# A nanobody against a Phlebotomus odorant binding protein

Target, an odorant binding protein from Phlebotomus: MSKAVEKGVTYEQFLQNAKSLRKTCQPKHKVSDELADQLGKKNFPEDKNLKCYVKCFLEMAQTMKRGKINVEAAIRQIDILVPEHLRNDYKATVQACKDSFKGIKDNCEASYIFLKCSAEQNPSYEFP

Starting nanobody (both chains are numbered sequentially): QVQLQESGGGLVQAGGSLRLSCKASGITFSDFFTTWYRQAPGKERELVALIMNNGNTITVDSVKGRFTISRDNVQNTVYLEMNNLKPEDTAVYYCNANLFWEGLDYWGQGTQVTVSS

A model of the two together, with the target as the first chain:
């Protein structure tokens, strides 16, 4: 029943969805455009609001919840929301980074560590 | 018990319109990513449109501008409004609901749409 989707979202739709999640989460956590833009540049400043913005973003995408990752769920999500040509990079990244936040109790911090790992491991990393 | 029930399919002339409905029991659609897929004879199932739990929608390029997905939270129903239908839109249309974190993945039985020239 849960078969991989052969045709799905385009790269442009993938980016538009990410921008929509940013639009929802950025004001909620009082994160400036300049600060949020750092994440797309693979810069990870120490800012609590930015970390909680990342938590909000990843939870709305259903990638993480309560500072944890369900790898099987993340794989199914990638098959729906990530363009076909990028899926392998994103799936490999989930596997590589699933334990990057082990032992971290703060959910904002855990989410931030996962995204930082993703930026390091994913050749196709995008975070607009 | 979770059930997704599609309705609204049928035979329509090219250029016509149909509205498909997917009514849920046992789940609340606003918690789920809900997707319409279609499968034509001899072809693989393909995504047509989705609506995320936050209300964001994505529609694939082949139907963009012609198909619109929407959700009515009061009726617990997701719709696919299909306009300017073409023979290549002929397929069985399936409703799918995902709550990825919980590992929940539900499917309806499908509804046939046939577009004649």
């Amino acid at each position: 029943m849960s078969k991989a989707v052969e045709k799905g979202v385009t790269y442009e739709q993938f980016l538009q969805n990410a921008k929509s999640l940013r639009k929802t989460c950025q004001p909620k956590h009082k994160v400036s455009d300049e600060l949020a833009d750092q994440l797309g540049k693979k810069n990870f400043p120490e800012d609590k609001n930015l970390k909680c913005y990342v938590k909000c973003f990843l939870e709305m995408a259903q990638t993480m919840k309560r500072g944890k990752i369900n790898v099987e769920a993340a794989i199914r999500q990638i098959d729906i929301l990530v363009p076909e040509h990028l899926r392998n990079d994103y799936k490999a990244t989930v596997q590589a980074c699933k334990d990057s936040f082990k032992g971290i109790k703060d959910n904002c911090e855990a989410s931030y560590i996962f995204l930082k790992c993703s930026a390091e491991q994913n050749p196709s990393y995008e975070f607009p | 018990q979770v059930q997704l029930q599609e309705s609204g399919g049928g035979l329509v002339q090219a250029g016509g319109s149909l509205r498909l409905s997917c009514k849920a029991s046992g789940i609340t659609f606003s918690d789920f990513f809900t997707t319409w897929y279609r499968q034509a004879p001899g072809k693989e199932r393909e995504l047509v449109a989705l609506i995320m739990n936050n209300g964001n929608t994505i529609t694939v390029d082949s139907v963009k501008g012609r198909f619109t997905i929407s959700r009515d939270n009061v009726q617990n129903t997701v719709y696919l409004e299909m306009n300017n239908l073409k023979p290549e839109d002929t397929a069985v249309y399936y409703c799918n609901a995902n709550l990825f974190w919980e590992g929940l993945d539900y499917w309806g039985q499908g509804t046939q749409v046939t577009v004649s020239s």

The structures are models, and every statement about binding is a prediction drawn from them, not a measurement.

## CDR3 and its CDR1 neighbour

Mutating the nanobody from F to Y at position 33 and F to R at position 100 gives a poorer predicted binder. In CDR1, Y33 keeps the packing on target Q62 and L81 and adds a hydrogen bond to the backbone of target M60. In CDR3, R100 loses the phenylalanine's packing on target Q62 and I80. It hydrogen-bonds to target Q77 but brings a positive charge near target R76, a repulsion that may outweigh the new bonds.

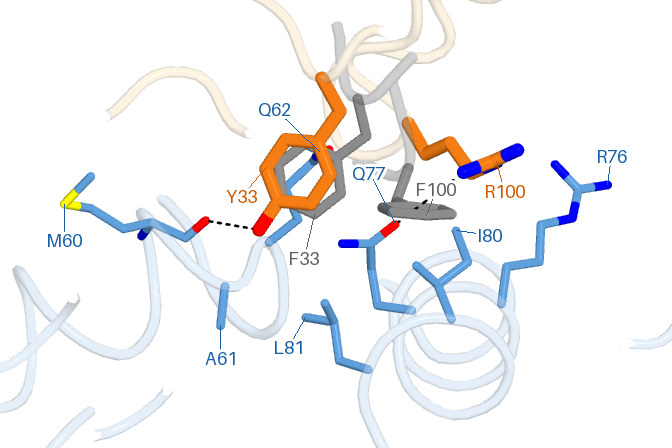
F to Y at 33 and F to R at 100 near target M60, Q62 and R76, with old side chains gray, new ones orange and target residues blue. These views use one predicted model apiece and draw its polar contacts as dashes; the text counts only contacts that most of the models share.

With N to D at position 98 and D to H at position 105, the mutant is a better predicted binder than the starting design. Both sites lie in CDR3. N98 only grazed target R76, whereas D98 forms a salt bridge with it, and H105 packs on the same arginine where D105 had no lasting contact. A well-placed negative charge plausibly helps, though the effects cannot be separated. This mutant becomes the reference, the design on which further mutations are made.

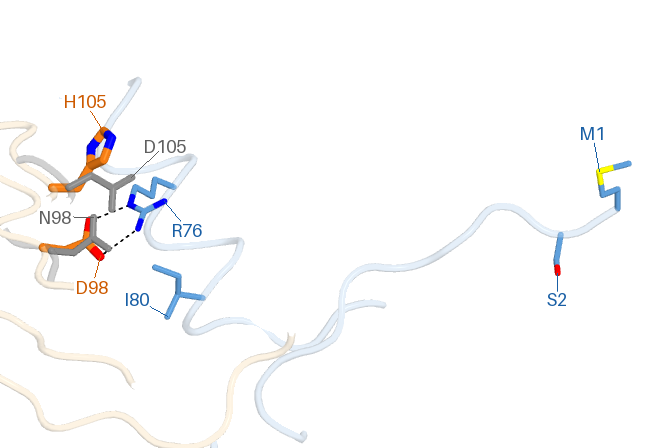
N to D at 98 and D to H at 105, with target R76 and I80.

L to D at position 99 and G to F at position 103 make a poorer predicted binder, and the reference stands. D99, like the leucine, scarcely reaches target Q62. F103 packs on target E72 and A73, where glycine made little contact. Added packing does not explain a setback, but the CDR3 loop may need glycine's flexibility.

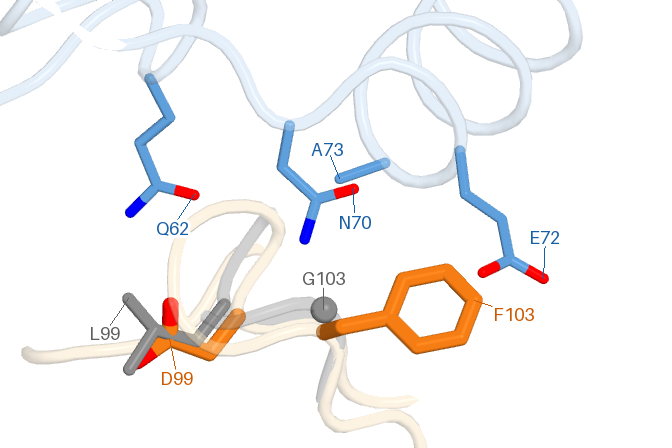
L to D at 99 and G to F at 103, with target Q62, E72 and A73.

A better predicted binder results from F to L at position 33 and L to G at position 99. L33 leaves target Q62, keeps target L81 and gains target Q77 and I80, suggesting that a branched aliphatic side chain fits this largely hydrophobic helical patch. G99 makes backbone hydrogen bonds to target R76 and Q77. The nanobody's F100 shifts away from those residues and now lies along the target loop from Q62 to K65, also reaching I69. Both mutations enter the reference.

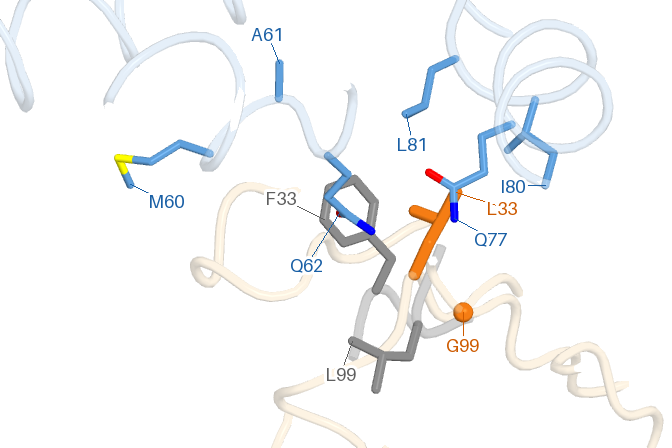
F to L at 33 and L to G at 99, with target Q62, Q77, I80 and L81.

The mutant carrying F to S at position 100 and G to E at position 103 is a far poorer predicted binder and is set aside. Serine hydrogen-bonds to the backbone of target Q62 but cannot cover target T63, M64, K65 and I69 as the ring did. E103 places a negative charge beside target E72. Lost packing and repulsion could both contribute.

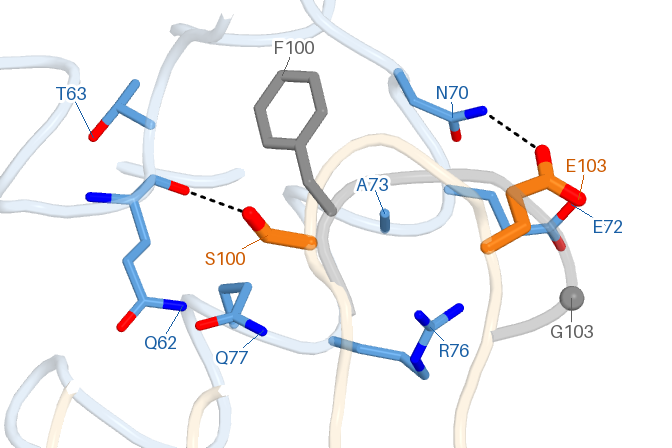
F to S at 100 and G to E at 103, with target Q62, T63 and E72.

## The CDR1 and CDR2 side

F to L at position 29 with N to I at position 56 yields a poorer predicted binder, leaving the reference unchanged. Neither residue at CDR1 position 29 holds a contact with the target. In CDR2, N56 hydrogen-bonded to target N17 and S20, while isoleucine can only pack, here on target S20 and L21. Those polar partners probably prefer an amide, although an indirect effect from position 29 remains possible.

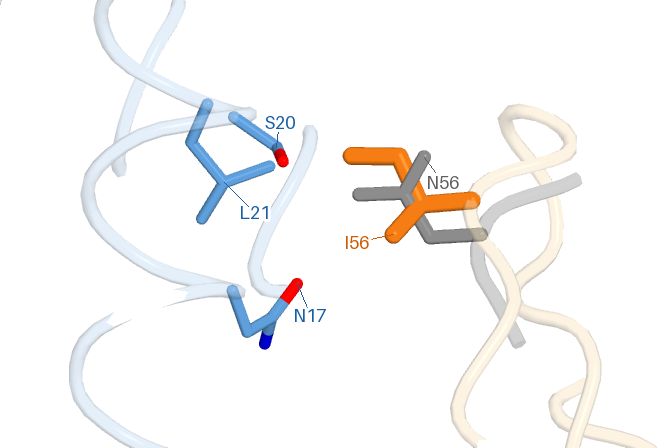
N to I at 56, with target N17, S20 and L21.

Changing L to M at position 33 and L to Y at position 104 produces a poorer predicted binder, so neither is kept. The unbranched M33 retains target I80 and L81 but loses Q77. In CDR3, tyrosine at 104 only brushes target R76, as leucine did. The nanobody's N56 also loses its bond to target N17, hinting that the fit shifts beyond the mutated sites.

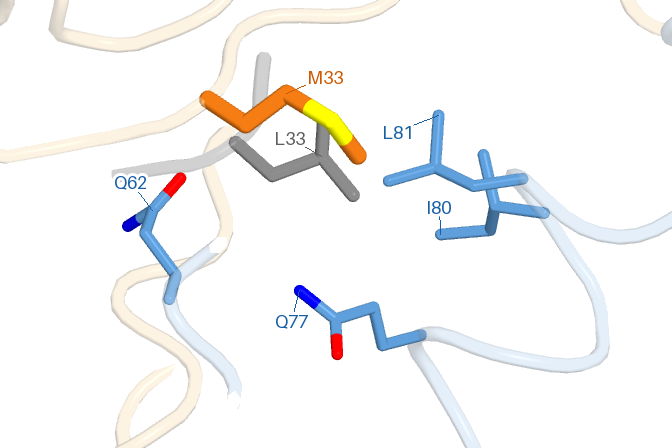
L to M at 33, with target Q77, I80 and L81.

## Around the target's Q62 loop

N to F at position 54 and F to V at position 100 give a far poorer predicted binder, which is dropped. In CDR2, F54 packs on target M60 just as asparagine did, finding no new partner. V100 keeps only target Q62 from the broad patch that phenylalanine covered. Hydrophobic character alone seems insufficient here without the reach of a ring.

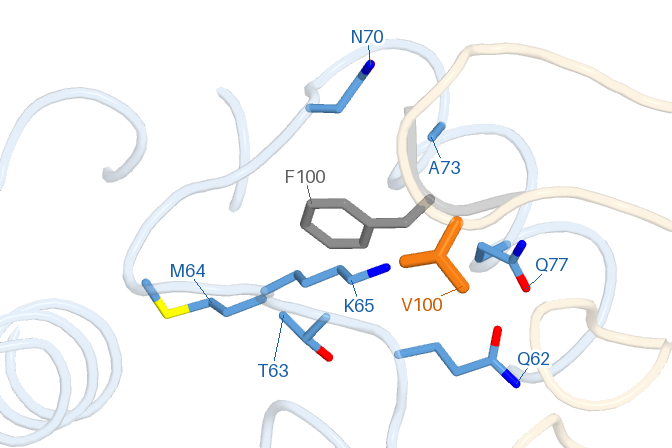
F to V at 100, with target Q62, T63, M64 and K65.

With L back to F at position 33 and F to R at position 100, the mutant is a far poorer predicted binder and is discarded. F33 picks up target Q62 at the expense of I80. R100 hydrogen-bonds to the backbone of target Q62 and packs on target A73 and Q77, but leaves T63 through K65. No close approach of like charges appears this time, so lost packing is the likelier explanation.

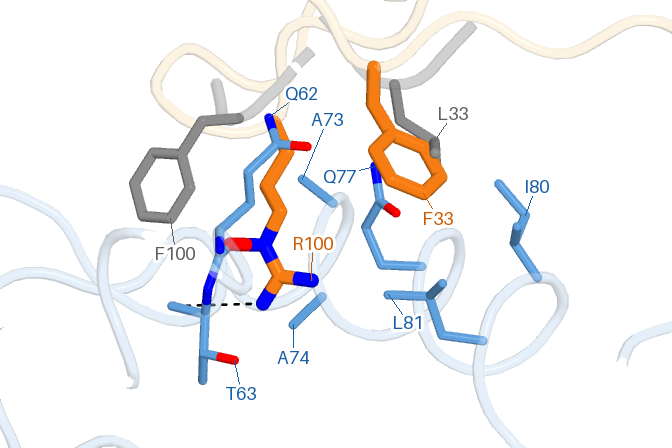
L to F at 33 and F to R at 100, with target Q62, A73, Q77 and I80.

A poorer predicted binder comes from N to R at position 53 and F to N at position 100, and the reference holds. In CDR2, R53 exchanges a backbone hydrogen bond to target Q62 for a bond to the backbone of target E59, and sits near the positive target K65. N100 bonds to the backbone of target Q62 but releases the rest of that loop. Again, a polar bond appears to be a weak substitute for aromatic packing.

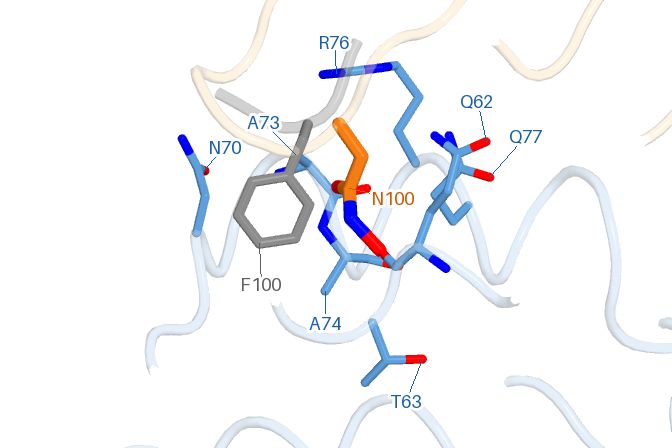
F to N at 100, with target Q62, T63, A73 and Q77.

## The R76 helix and the flanking contacts

E to D at position 102 and H to R at position 105 make a far poorer predicted binder, and the pair is not adopted. Shortening the CDR3 residue at 102 removes only glancing contacts with target N70 and E72. R105 still packs on target R76, but sets positive charge against positive charge, where histidine can stay neutral. That repulsion is the more evident liability.

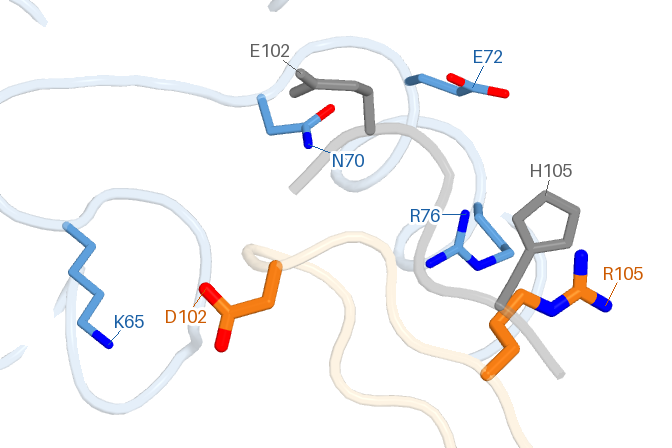
E to D at 102 and H to R at 105, with target N70, E72 and R76.

The mutant with N to H at position 54 and G to M at position 103 is a far poorer predicted binder and goes no further. H54 adds target L21 to the existing M60 contact, and M103 packs on target N70, E72 and A73. Meanwhile, the nanobody's L33, M52 and N53 lose packing on target Q77, A61 and Q62 respectively. The added bulk may unseat established contacts.

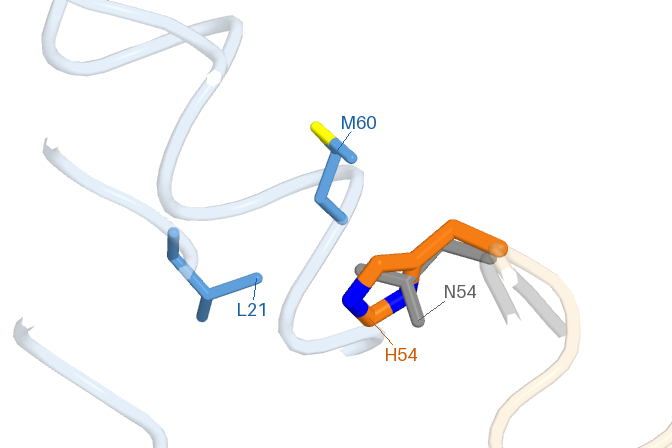
N to H at 54, with target L21 and M60.

Reverting L to F at position 33 and H to D at position 105 gives a far poorer predicted binder, so the reference stays. F33 gives up target Q77 and I80 for Q62, and the nanobody's L50 loses target L81. D105 hardly meets target R76, on which histidine packed. An opposite charge seems to offer little unless it is positioned to pair.

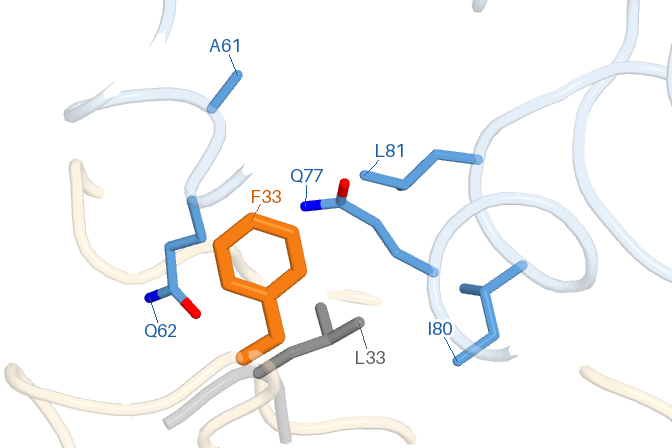
L to F at 33, with target Q62, Q77, I80 and L81.

G to R at position 99 and E to D at position 102 yield a better predicted binder, which becomes the reference. R99 loses glycine's backbone hydrogen bonds to target R76 and Q77, and neither new side chain makes much contact, so direct interactions do not explain the gain. The loop may settle differently: the nanobody's G103 gains a backbone hydrogen bond to target R76, and its F100 trades target I69 for Q77. The mutation at 102 has now appeared with opposite outcomes, leaving its own effect unresolved.

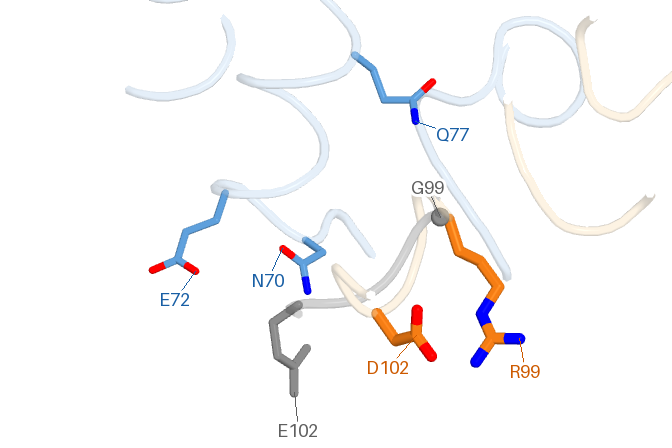
G to R at 99 and E to D at 102, with target N70, E72 and Q77.

Mutating N to Q at position 56 and D to Q at position 98 produces a far poorer predicted binder, and neither change is retained. Q56 preserves the hydrogen bonds to target N17 and S20. Q98 replaces the salt bridge to target R76 with a hydrogen bond and loses the bonds to target Q77. The missing charge is the more likely cause.

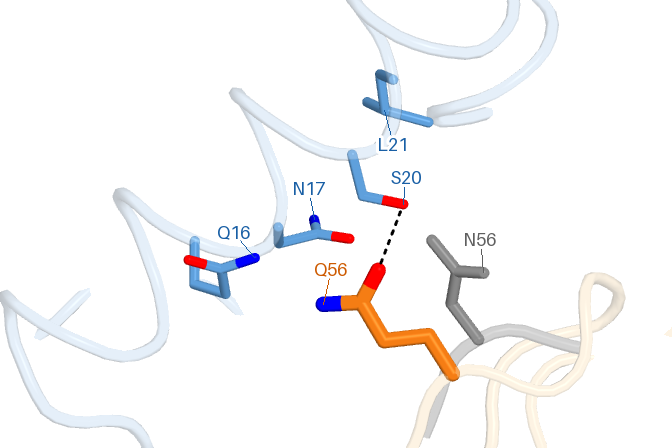
N to Q at 56, with target N17, S20 and L21.

## The whole interface

The best design is a far better predicted binder than the start, with a confidently modelled interface. It carries F to L at position 33, N to D at 98, L to R at 99, E to D at 102 and D to H at 105.

Final sequence: QVQLQESGGGLVQAGGSLRLSCKASGITFSDFLTTWYRQAPGKERELVALIMNNGNTITVDSVKGRFTISRDNVQNTVYLEMNNLKPEDTAVYYCNADRFWDGLHYWGQGTQVTVSS

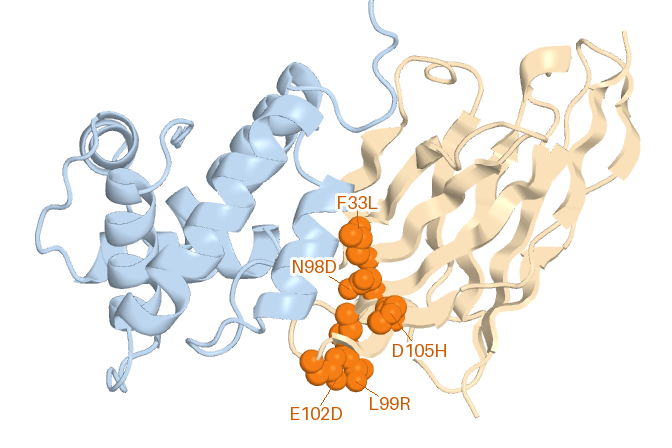
The final complex, with the target pale blue, the nanobody pale orange and side chains that differ from the start as orange spheres.

Because the mutations came in pairs, the preference at each position is an inference. Around target R76, the predictions favor aspartate at nanobody position 98 for a salt bridge, histidine at 105 for packing and glycine at 103. They favor leucine at 33 against target Q77, I80 and L81, and phenylalanine at 100 across the target loop from Q62 to K65. CDR2 extends the interface, with asparagines at 53, 54 and 56 meeting target Q62, M60 and the polar N17 and S20 respectively. Positions 99 and 102 make little direct contact in the final model and may matter through loop shape.

The predictions disfavor small or polar replacements for the ring at 100, larger residues at 103 and aromatic residues at 33. They also argue against positive charge close to target R76 or K65, and negative charge close to target E72.